# Minibinder variants against a Methanobrevibacter type-2 restriction enzyme

The site on this Methanobrevibacter type-2 restriction enzyme poses a mixed chemical problem. Its helices expose aromatic, aliphatic and small residues, with charged groups nearby, so a binder has to cover nonpolar surface without burying unpaired charges. All structures and effects on binding here are a prediction model's estimates, plausible but unmeasured.

Target sequence: MVNYKKLGYGNIDEYNLDFLDTLLKTNRTYDFFVDWNKIFDKLEKNVVEINILNSLSKISPNNIEDKFREILTKYPECVPLLPLILAIRDKNIEVFDAEKKTSKNINFSIGRFEIDEVITFSKNTGLLNLFTEIDDLYSYLTGTEVGLDTNARKNRSGHIFEGIVKEFLEETIKSKPDYILKVEDSSISLGRVKRFDFVLYKDKKPKFLFECNFYNSTGSKPIETANAYIDLQHKIETTDMTFIWITDGIGWKKMFSTLKSASKSIEYVLNFNMLKNKIDSIL

Starting binder, the first baseline: MFNRIAIFQAMRDNPEFAERAYEYLARQLEEGRVDLDVADGFDDDEKDIFFFLLGFLKARRVRAQR

The predicted pose of the binder on its target:
Amino acid sequence: MVNYKKLGYGNIDEYNLDFLDTLLKTNRTYDFFVDWNKIFDKLEKNVVEINILNSLSKISPNNIEDKFREILTKYPECVPLLPLILAIRDKNIEVFDAEKKTSKNINFSIGRFEIDEVITFSKNTGLLNLFTEIDDLYSYLTGTEVGLDTNARKNRSGHIFEGIVKEFLEETIKSKPDYILKVEDSSISLGRVKRFDFVLYKDKKPKFLFECNFYNSTGSKPIETANAYIDLQHKIETTDMTFIWITDGIGWKKMFSTLKSASKSIEYVLNFNMLKNKIDSIL
Amino acid sequence: MFNRIAIFQAMRDNPEFAERAYEYLARQLEEGRVDLDVADGFDDDEKDIFFFLLGFLKARRVRAQR
């Protein structure tokens, strides 16, 4: 059960209301920013070669290897596009030769590629067969470029809310010399090694274990996380440590029944406003 | 090595999500407004499908206008 009394609430309904009323509206990240001009400029420079390769979608499977060789021989400018069809931006690709049990590099650049290596690579990776499944190669490549770009941004900026929580916890413990904060701490074992987003050590012993996340919308991930943290709470209860779940975002308004169910089992579930105002009562 | 067959496999493995994402993105692009904040709650496979379809459908609309 959420410890609403320690958090300064008169009952669970006051806690629930304050949680919902003080949810952060956005944790906007650059993960979803798409630079359409960059993507279309790249693809438009190669529109002729894209259309030449797209002609392979009309070739029967029995003839596709011969036609592919003919195309790459006559139009070698198509070769550098082949890695991108597999969502690979590098034109020099390392492959393992299972027969010789060694690695080698296959280069797709003009003036450096070997056509037999390119064709063998295309057969072994499924690239050659992929042309039979793609009616619109230009649109396919646009989708691939958006996916590649979004993944890179996701890796760079995926922890904005964690960063906000980190900075707040660091500030909170500045006046508390017996506390040390560790980030992404994987030294805690609860039957298995578990990595926590944050761990507060008191007098050199792990005391408070934090997980944090941010949800703008509904989905399976918030439900799975809530259920996993119920199990985590039960494991931590057998120790002298305390679990604190920091979660926020307006998605919880539509998934509140899930959060409410988790609050029956988890001692501390805080949004960021509660973290700011209540953390000193816990520590 | 990961390849593009995997994105078709992901859609076949998640057909209900792929259908909902397609319908959502098609409507959003038709209206000239795409709300990408909805993807914050998606897992990695769902994000891959969603953003692939976003690019695919956007390209079809741009080329259809030419």

1. The first candidate combines Asn3Asp, Asp37Ser, Val38Ile and Lys58Leu, and the modelled interface deteriorates sharply. In the binder's third helix, Leu58 rests against target Trp36 and Phe40 as lysine does. In its loops, position 37 loses a salt bridge to target Arg28, position 3 loses a faint contact with target Thr125, and position 38 remains unengaged. The lost charge pair may contribute, but no edit is isolated. The baseline stays.

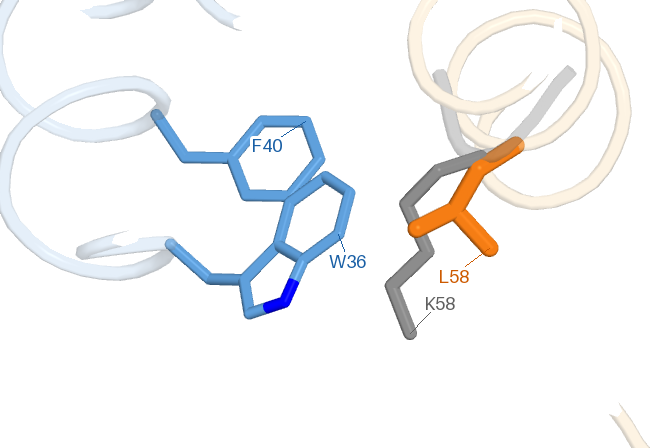
Lys58Leu beside target Trp36 and Phe40, with the old side chain gray, the new one orange and target residues blue. Dashes in these pictures mark polar contacts in a single prediction; some don't hold up in repeat predictions, and the text doesn't count them.

2. With Ile5Phe alone, the modelled interface is essentially unchanged. This binder loop residue keeps its contacts with target Gly126 and Leu130 and adds Thr125. The ring apparently fits without offering an advantage, so the baseline keeps isoleucine.

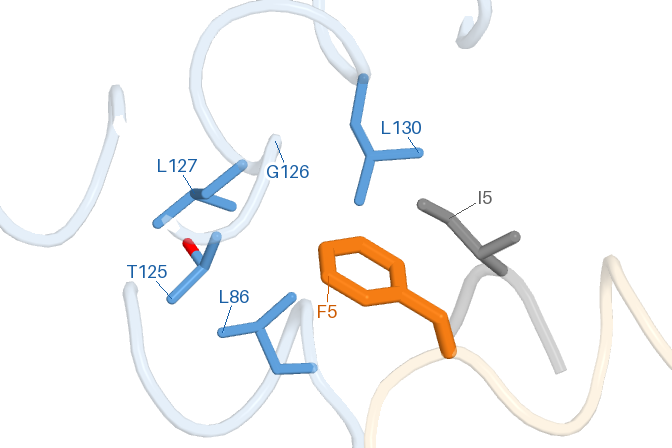
Ile5Phe with target Leu86, Thr125, Gly126 and Leu130.

3. Asn3Ser leaves the modelled interface much as it is. The binder's loop asparagine only grazes target Thr125, and serine has no lasting partner, so there is probably little to lose. The edit is not retained.

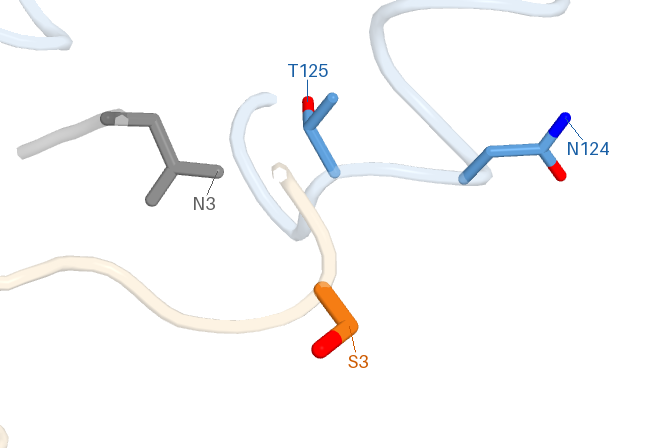
Asn3Ser near target Asn124 and Thr125, with the old binder overlaid on the new pose.

4. Ile5His, Phe8Tyr, Val38Pro and Phe51Tyr together make the modelled interface deteriorate severely. Phe8, in the binder's first helix, nestles among target Leu130, Glu133, Ile134 and Tyr140. Tyrosine keeps the last two and hydrogen-bonds to target Asp135 and the Asp136 backbone, while binder His5 lies against Leu130 and Glu133. Binder Tyr51 reaches target Val34, Val146 and Arg153, and position 38 still has no steady partner. The binder shifts, and its Arg66 loses a salt bridge to target Glu44. The new polar contacts may come at the expense of the original seating. All four edits are dropped.

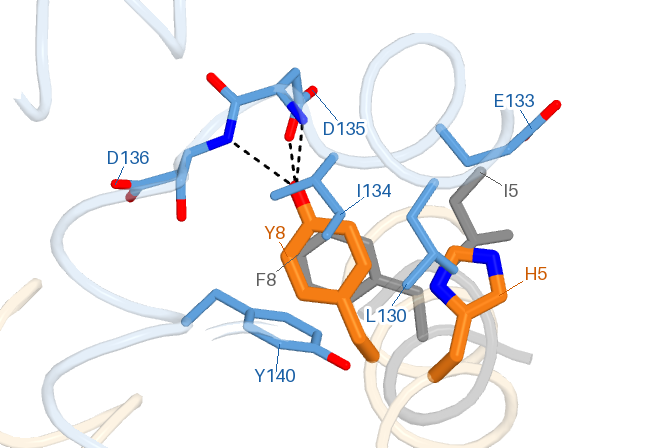
Phe8Tyr and Ile5His with target Leu130, Glu133, Ile134, Asp135, Asp136 and Tyr140, the old binder overlaid on the new pose.

5. The next candidate carries Gly41Thr, Asp48His, Leu54Tyr and Phe56Leu; the modelled interface deteriorates. On the binder's third helix, Tyr54 keeps target Trp36 and adds Val34 and a hydrogen bond to the Tyr30 backbone. Binder Leu56 holds target Ser139 but loses Tyr140, while positions 41 and 48 make little or no contact. Elsewhere, binder Phe8 and Lys58 lose target Ile134 and Phe40, respectively. Lost packing plausibly outweighs the additions, and the baseline stands.

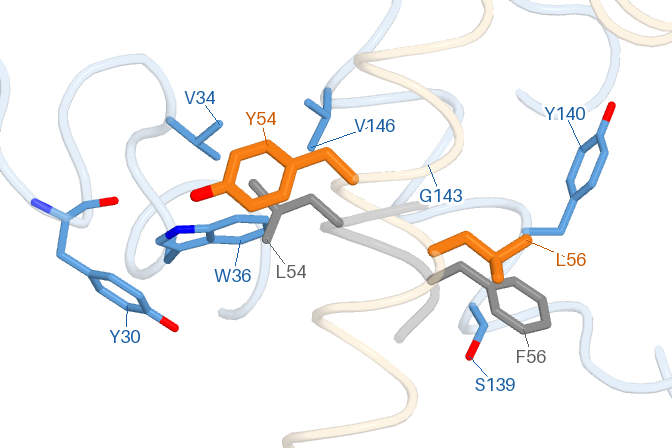
Phe56Leu and Leu54Tyr with target Tyr30, Val34, Trp36, Ser139 and Tyr140.

6. Under Phe8Leu, Phe51Asn, Leu54Tyr and Gly55Phe, the modelled interface deteriorates greatly. Binder Leu8 retains only target Leu130, position 54 leaves target Trp36, and Asn51 merely brushes target Tyr30. Binder Gly55 lies close to the target helix around Gly143, and phenylalanine there contacts Gly143, Val146, Gly147 and Thr150, as well as Tyr30. The binder moves, gaining contacts near its C-terminus while its Phe52 and Ala59 lose target Gly143 and Tyr138. The added ring may wedge the helices apart, though the other edits confound this reading. None is kept.

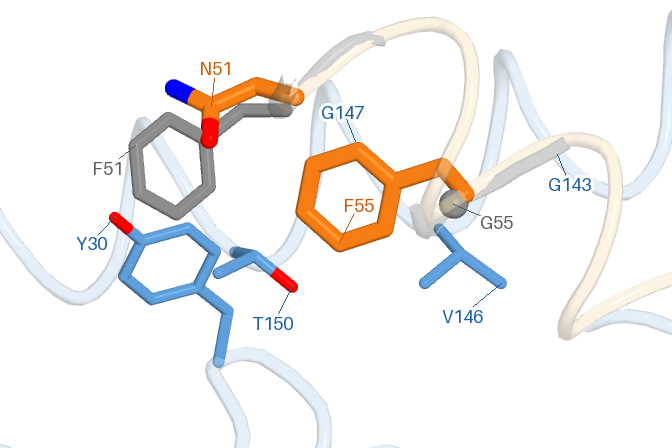
Gly55Phe and Phe51Asn with target Tyr30, Gly143, Val146, Gly147 and Thr150, the old binder overlaid on the new pose.

7. Arg63Ile makes no appreciable difference to the modelled interface. Either side chain on the binder's third helix leans on target Tyr138, suggesting that a hydrocarbon segment suffices for this contact. Binder Arg12 gains a salt bridge to target Glu133, and binder Asp37 a hydrogen bond to target Asn216, without net benefit. Arginine stays.

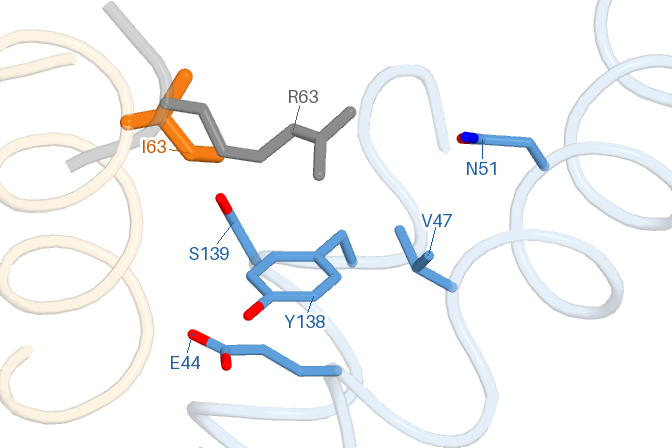
Arg63Ile with target Glu44, Val47, Asn51, Tyr138 and Ser139.

8. With Ala6Asn, the modelled interface improves. Alanine in this binder loop has no stable contact, whereas asparagine lightly touches target Leu130 and Glu133, and binder Arg12 pairs with Glu133. A small polar residue may suit this charged edge. However, the same salt bridge appears in candidate 7 without benefit, so the contacts explain the gain only partly. This candidate becomes the baseline.

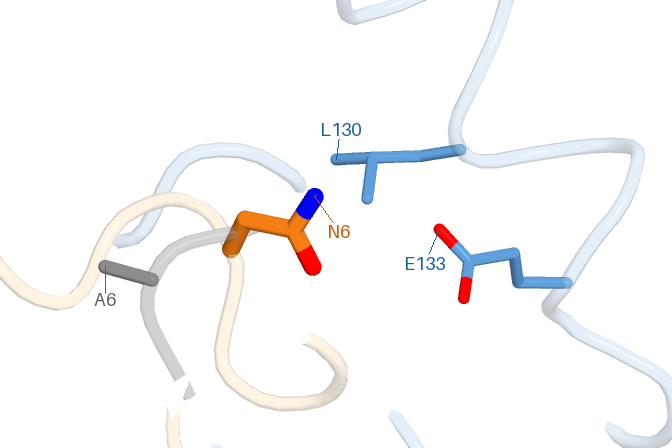
Ala6Asn beside target Leu130 and Glu133.

9. Arg4Thr, Ile7Val, Phe51Asn and Phe56Asn come next, and the modelled interface deteriorates drastically. In the baseline, binder Phe51 covers target Val146 and Thr150, and binder Phe56 covers target Ser139 and Tyr140, while positions 4 and 7 make little or no contact. The candidate cannot be placed reliably, so its contacts are unknown. Exchanging two rings for small amides probably removes important nonpolar packing. The baseline is retained.

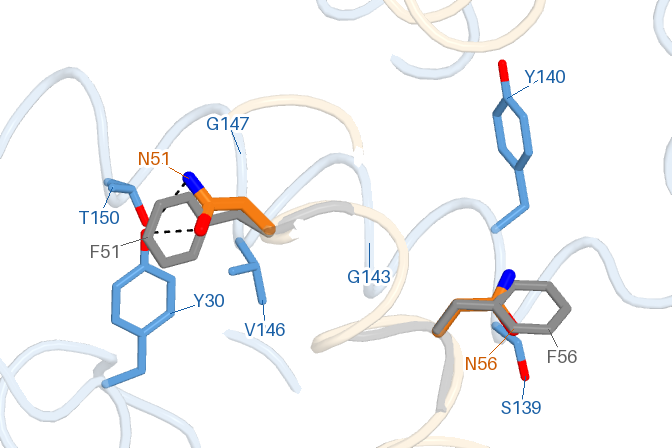
Phe51Asn and Phe56Asn with target Ser139, Tyr140, Val146 and Thr150.

10. Asn6Trp causes the modelled interface to deteriorate. The binder loop gives up its light contacts with target Leu130 and Glu133, and the indole finds no steady replacement. As with alanine, this fits a preference for a compact polar group here. Asn6 remains.

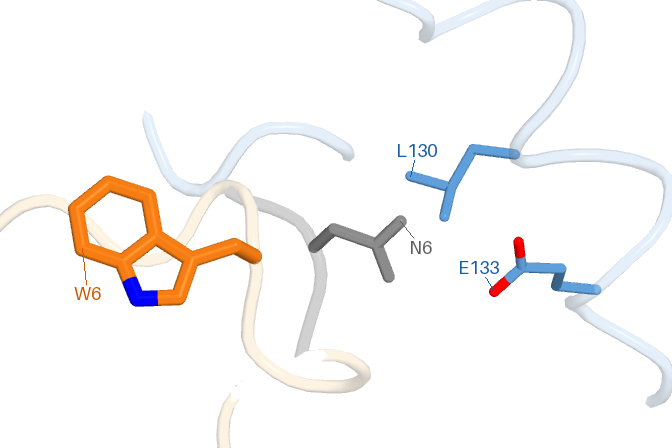
Asn6Trp beside target Leu130 and Glu133.

11. After Phe56Tyr, the modelled interface holds about level. The binder shifts, but its ring still lies against target Ser139 and Tyr140. The hydroxyl seems tolerated while aromatic packing survives. The baseline keeps phenylalanine.

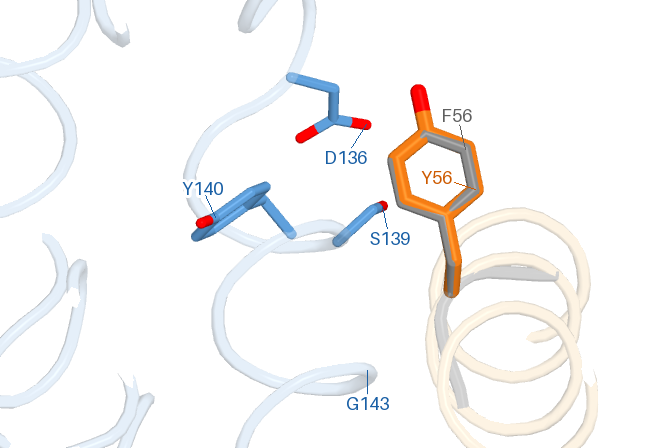
Phe56Tyr with target Asp136, Ser139, Tyr140 and Gly143, the old binder overlaid on the new pose.

12. When Arg12Met, Asp40Asn, Phe52His and Leu54Tyr are combined, the modelled interface deteriorates steeply. Binder Met12 cannot keep the salt bridge to target Glu133, and position 40 loses a slight contact with target Asn216. Binder His52 retains target Tyr140 and Gly143 and hydrogen-bonds to the Thr144 backbone, while binder Tyr54 adds target Val34. The pose also moves. The lost charge pair and the cost of burying a more polar ring are possible causes. These edits are set aside.

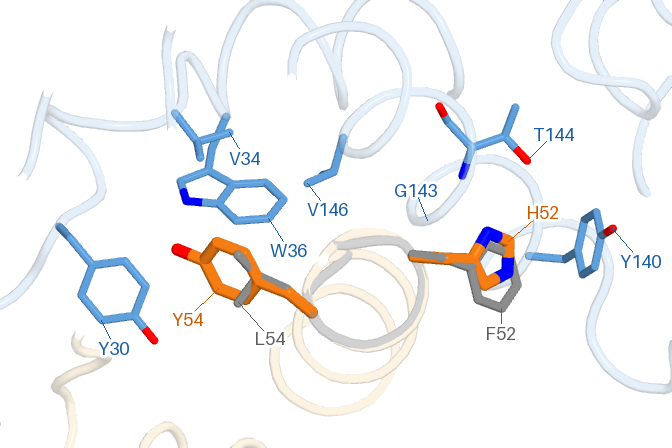
Phe52His and Leu54Tyr with target Val34, Trp36, Tyr140, Gly143 and Thr144, the old binder overlaid on the new pose.

13. This candidate has Asn6Phe, Phe8Arg, Arg12Asn and Phe56Thr, and its modelled interface deteriorates heavily. Binder Arg8 keeps only target Tyr140, Asn12 lacks the salt bridge, and Phe6 just skims target Thr125. Binder Thr56 hydrogen-bonds to the target Ser139 backbone but loses Tyr140. A charge in a largely nonpolar pocket and the missing ring at 56 are likely liabilities, though neither is tested alone. The baseline stays.

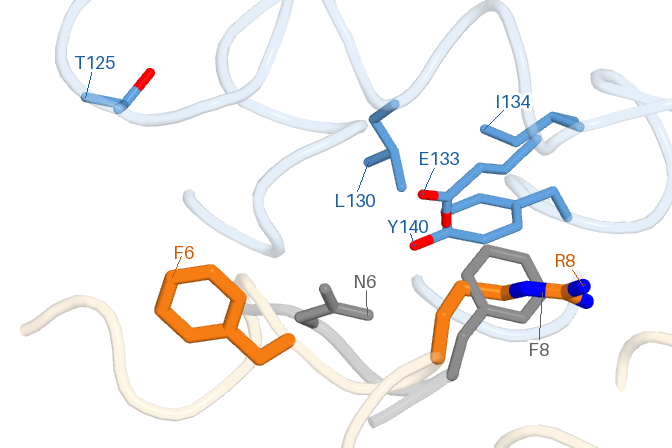
Phe8Arg and Asn6Phe with target Thr125, Leu130, Glu133, Ile134 and Tyr140.

14. Ile5Phe, Asp37Ser, Lys47Leu and Phe56Tyr go in together, and the modelled interface improves. Binder Phe5 settles against target Leu86, which isoleucine only brushes, and binder Tyr56 keeps target Ser139 and Tyr140. Position 47, in the third helix, grazes target Lys154 either way. Binder Ser37 gives up only faint contacts in this baseline, whereas the same edit removes a salt bridge in candidate 1. Binder Leu36 and Phe51 both gain target Phe32. Broader nonpolar coverage may explain the result, but no single edit can be credited, and Ile5Phe and Phe56Tyr are each neutral when tried alone. All four carry forward.

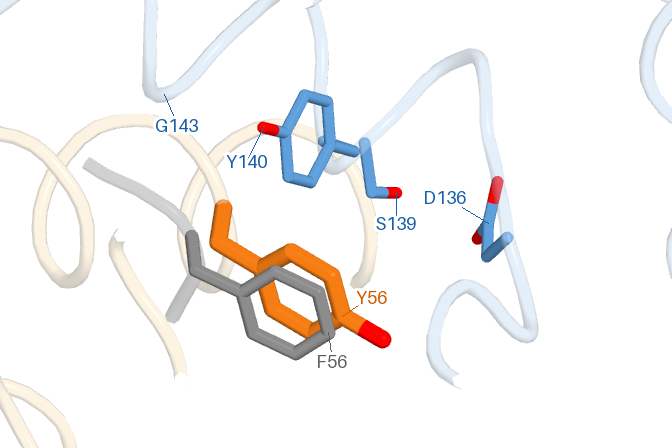
Phe56Tyr with target Asp136, Ser139, Tyr140 and Gly143.

Candidate 14 is the best overall, differing from the start by Ile5Phe, Ala6Asn, Asp37Ser, Lys47Leu and Phe56Tyr. Its modelled interface improves greatly on the starting one and is predicted with confidence.

Final sequence: MFNRFNIFQAMRDNPEFAERAYEYLARQLEEGRVDLSVADGFDDDELDIFFFLLGYLKARRVRAQR

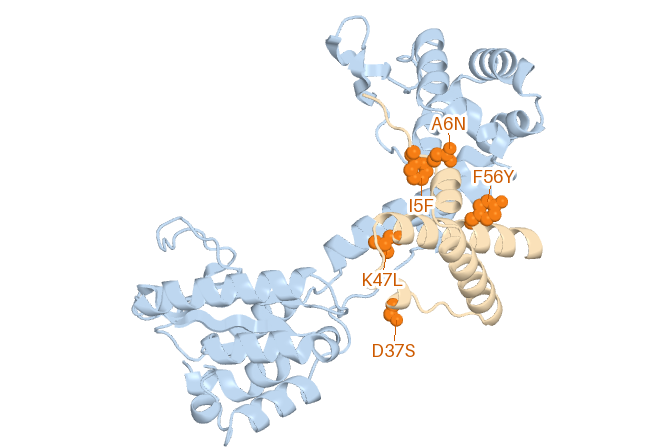
The whole final complex, with the target pale blue, the binder pale orange and side chains that differ from the start as orange spheres.

The predictions favor a binder whose third helix presents a largely nonpolar face. Its Phe52 and a phenylalanine or tyrosine at 56 meet target Tyr140, its Phe51 covers target Phe32, Val146 and Thr150, and its Leu54, Lys58 and Val62 line the target's Trp36 and Phe40 patch. Small residues at binder positions 55 and 59 appear to let the helices approach closely. Outside that helix, binder Phe8 fills the target's Leu130, Ile134 and Tyr140 pocket, while binder Phe5 and Leu36 extend coverage to target Leu86 and Phe32.

At the rim, the favored design pairs binder Arg12 with target Glu133, Asp40 with target Arg28, Arg60 and Arg63 with target Asp136, and Arg66 with target Glu44. Asparagine at binder position 6, over alanine or tryptophan, is the preference best supported by single edits. On the less certain evidence of combined edits, the predictions disfavor replacing Phe8, shrinking the central aromatics, adding bulk at 55, and trading nonpolar packing for extra hydrogen bonds.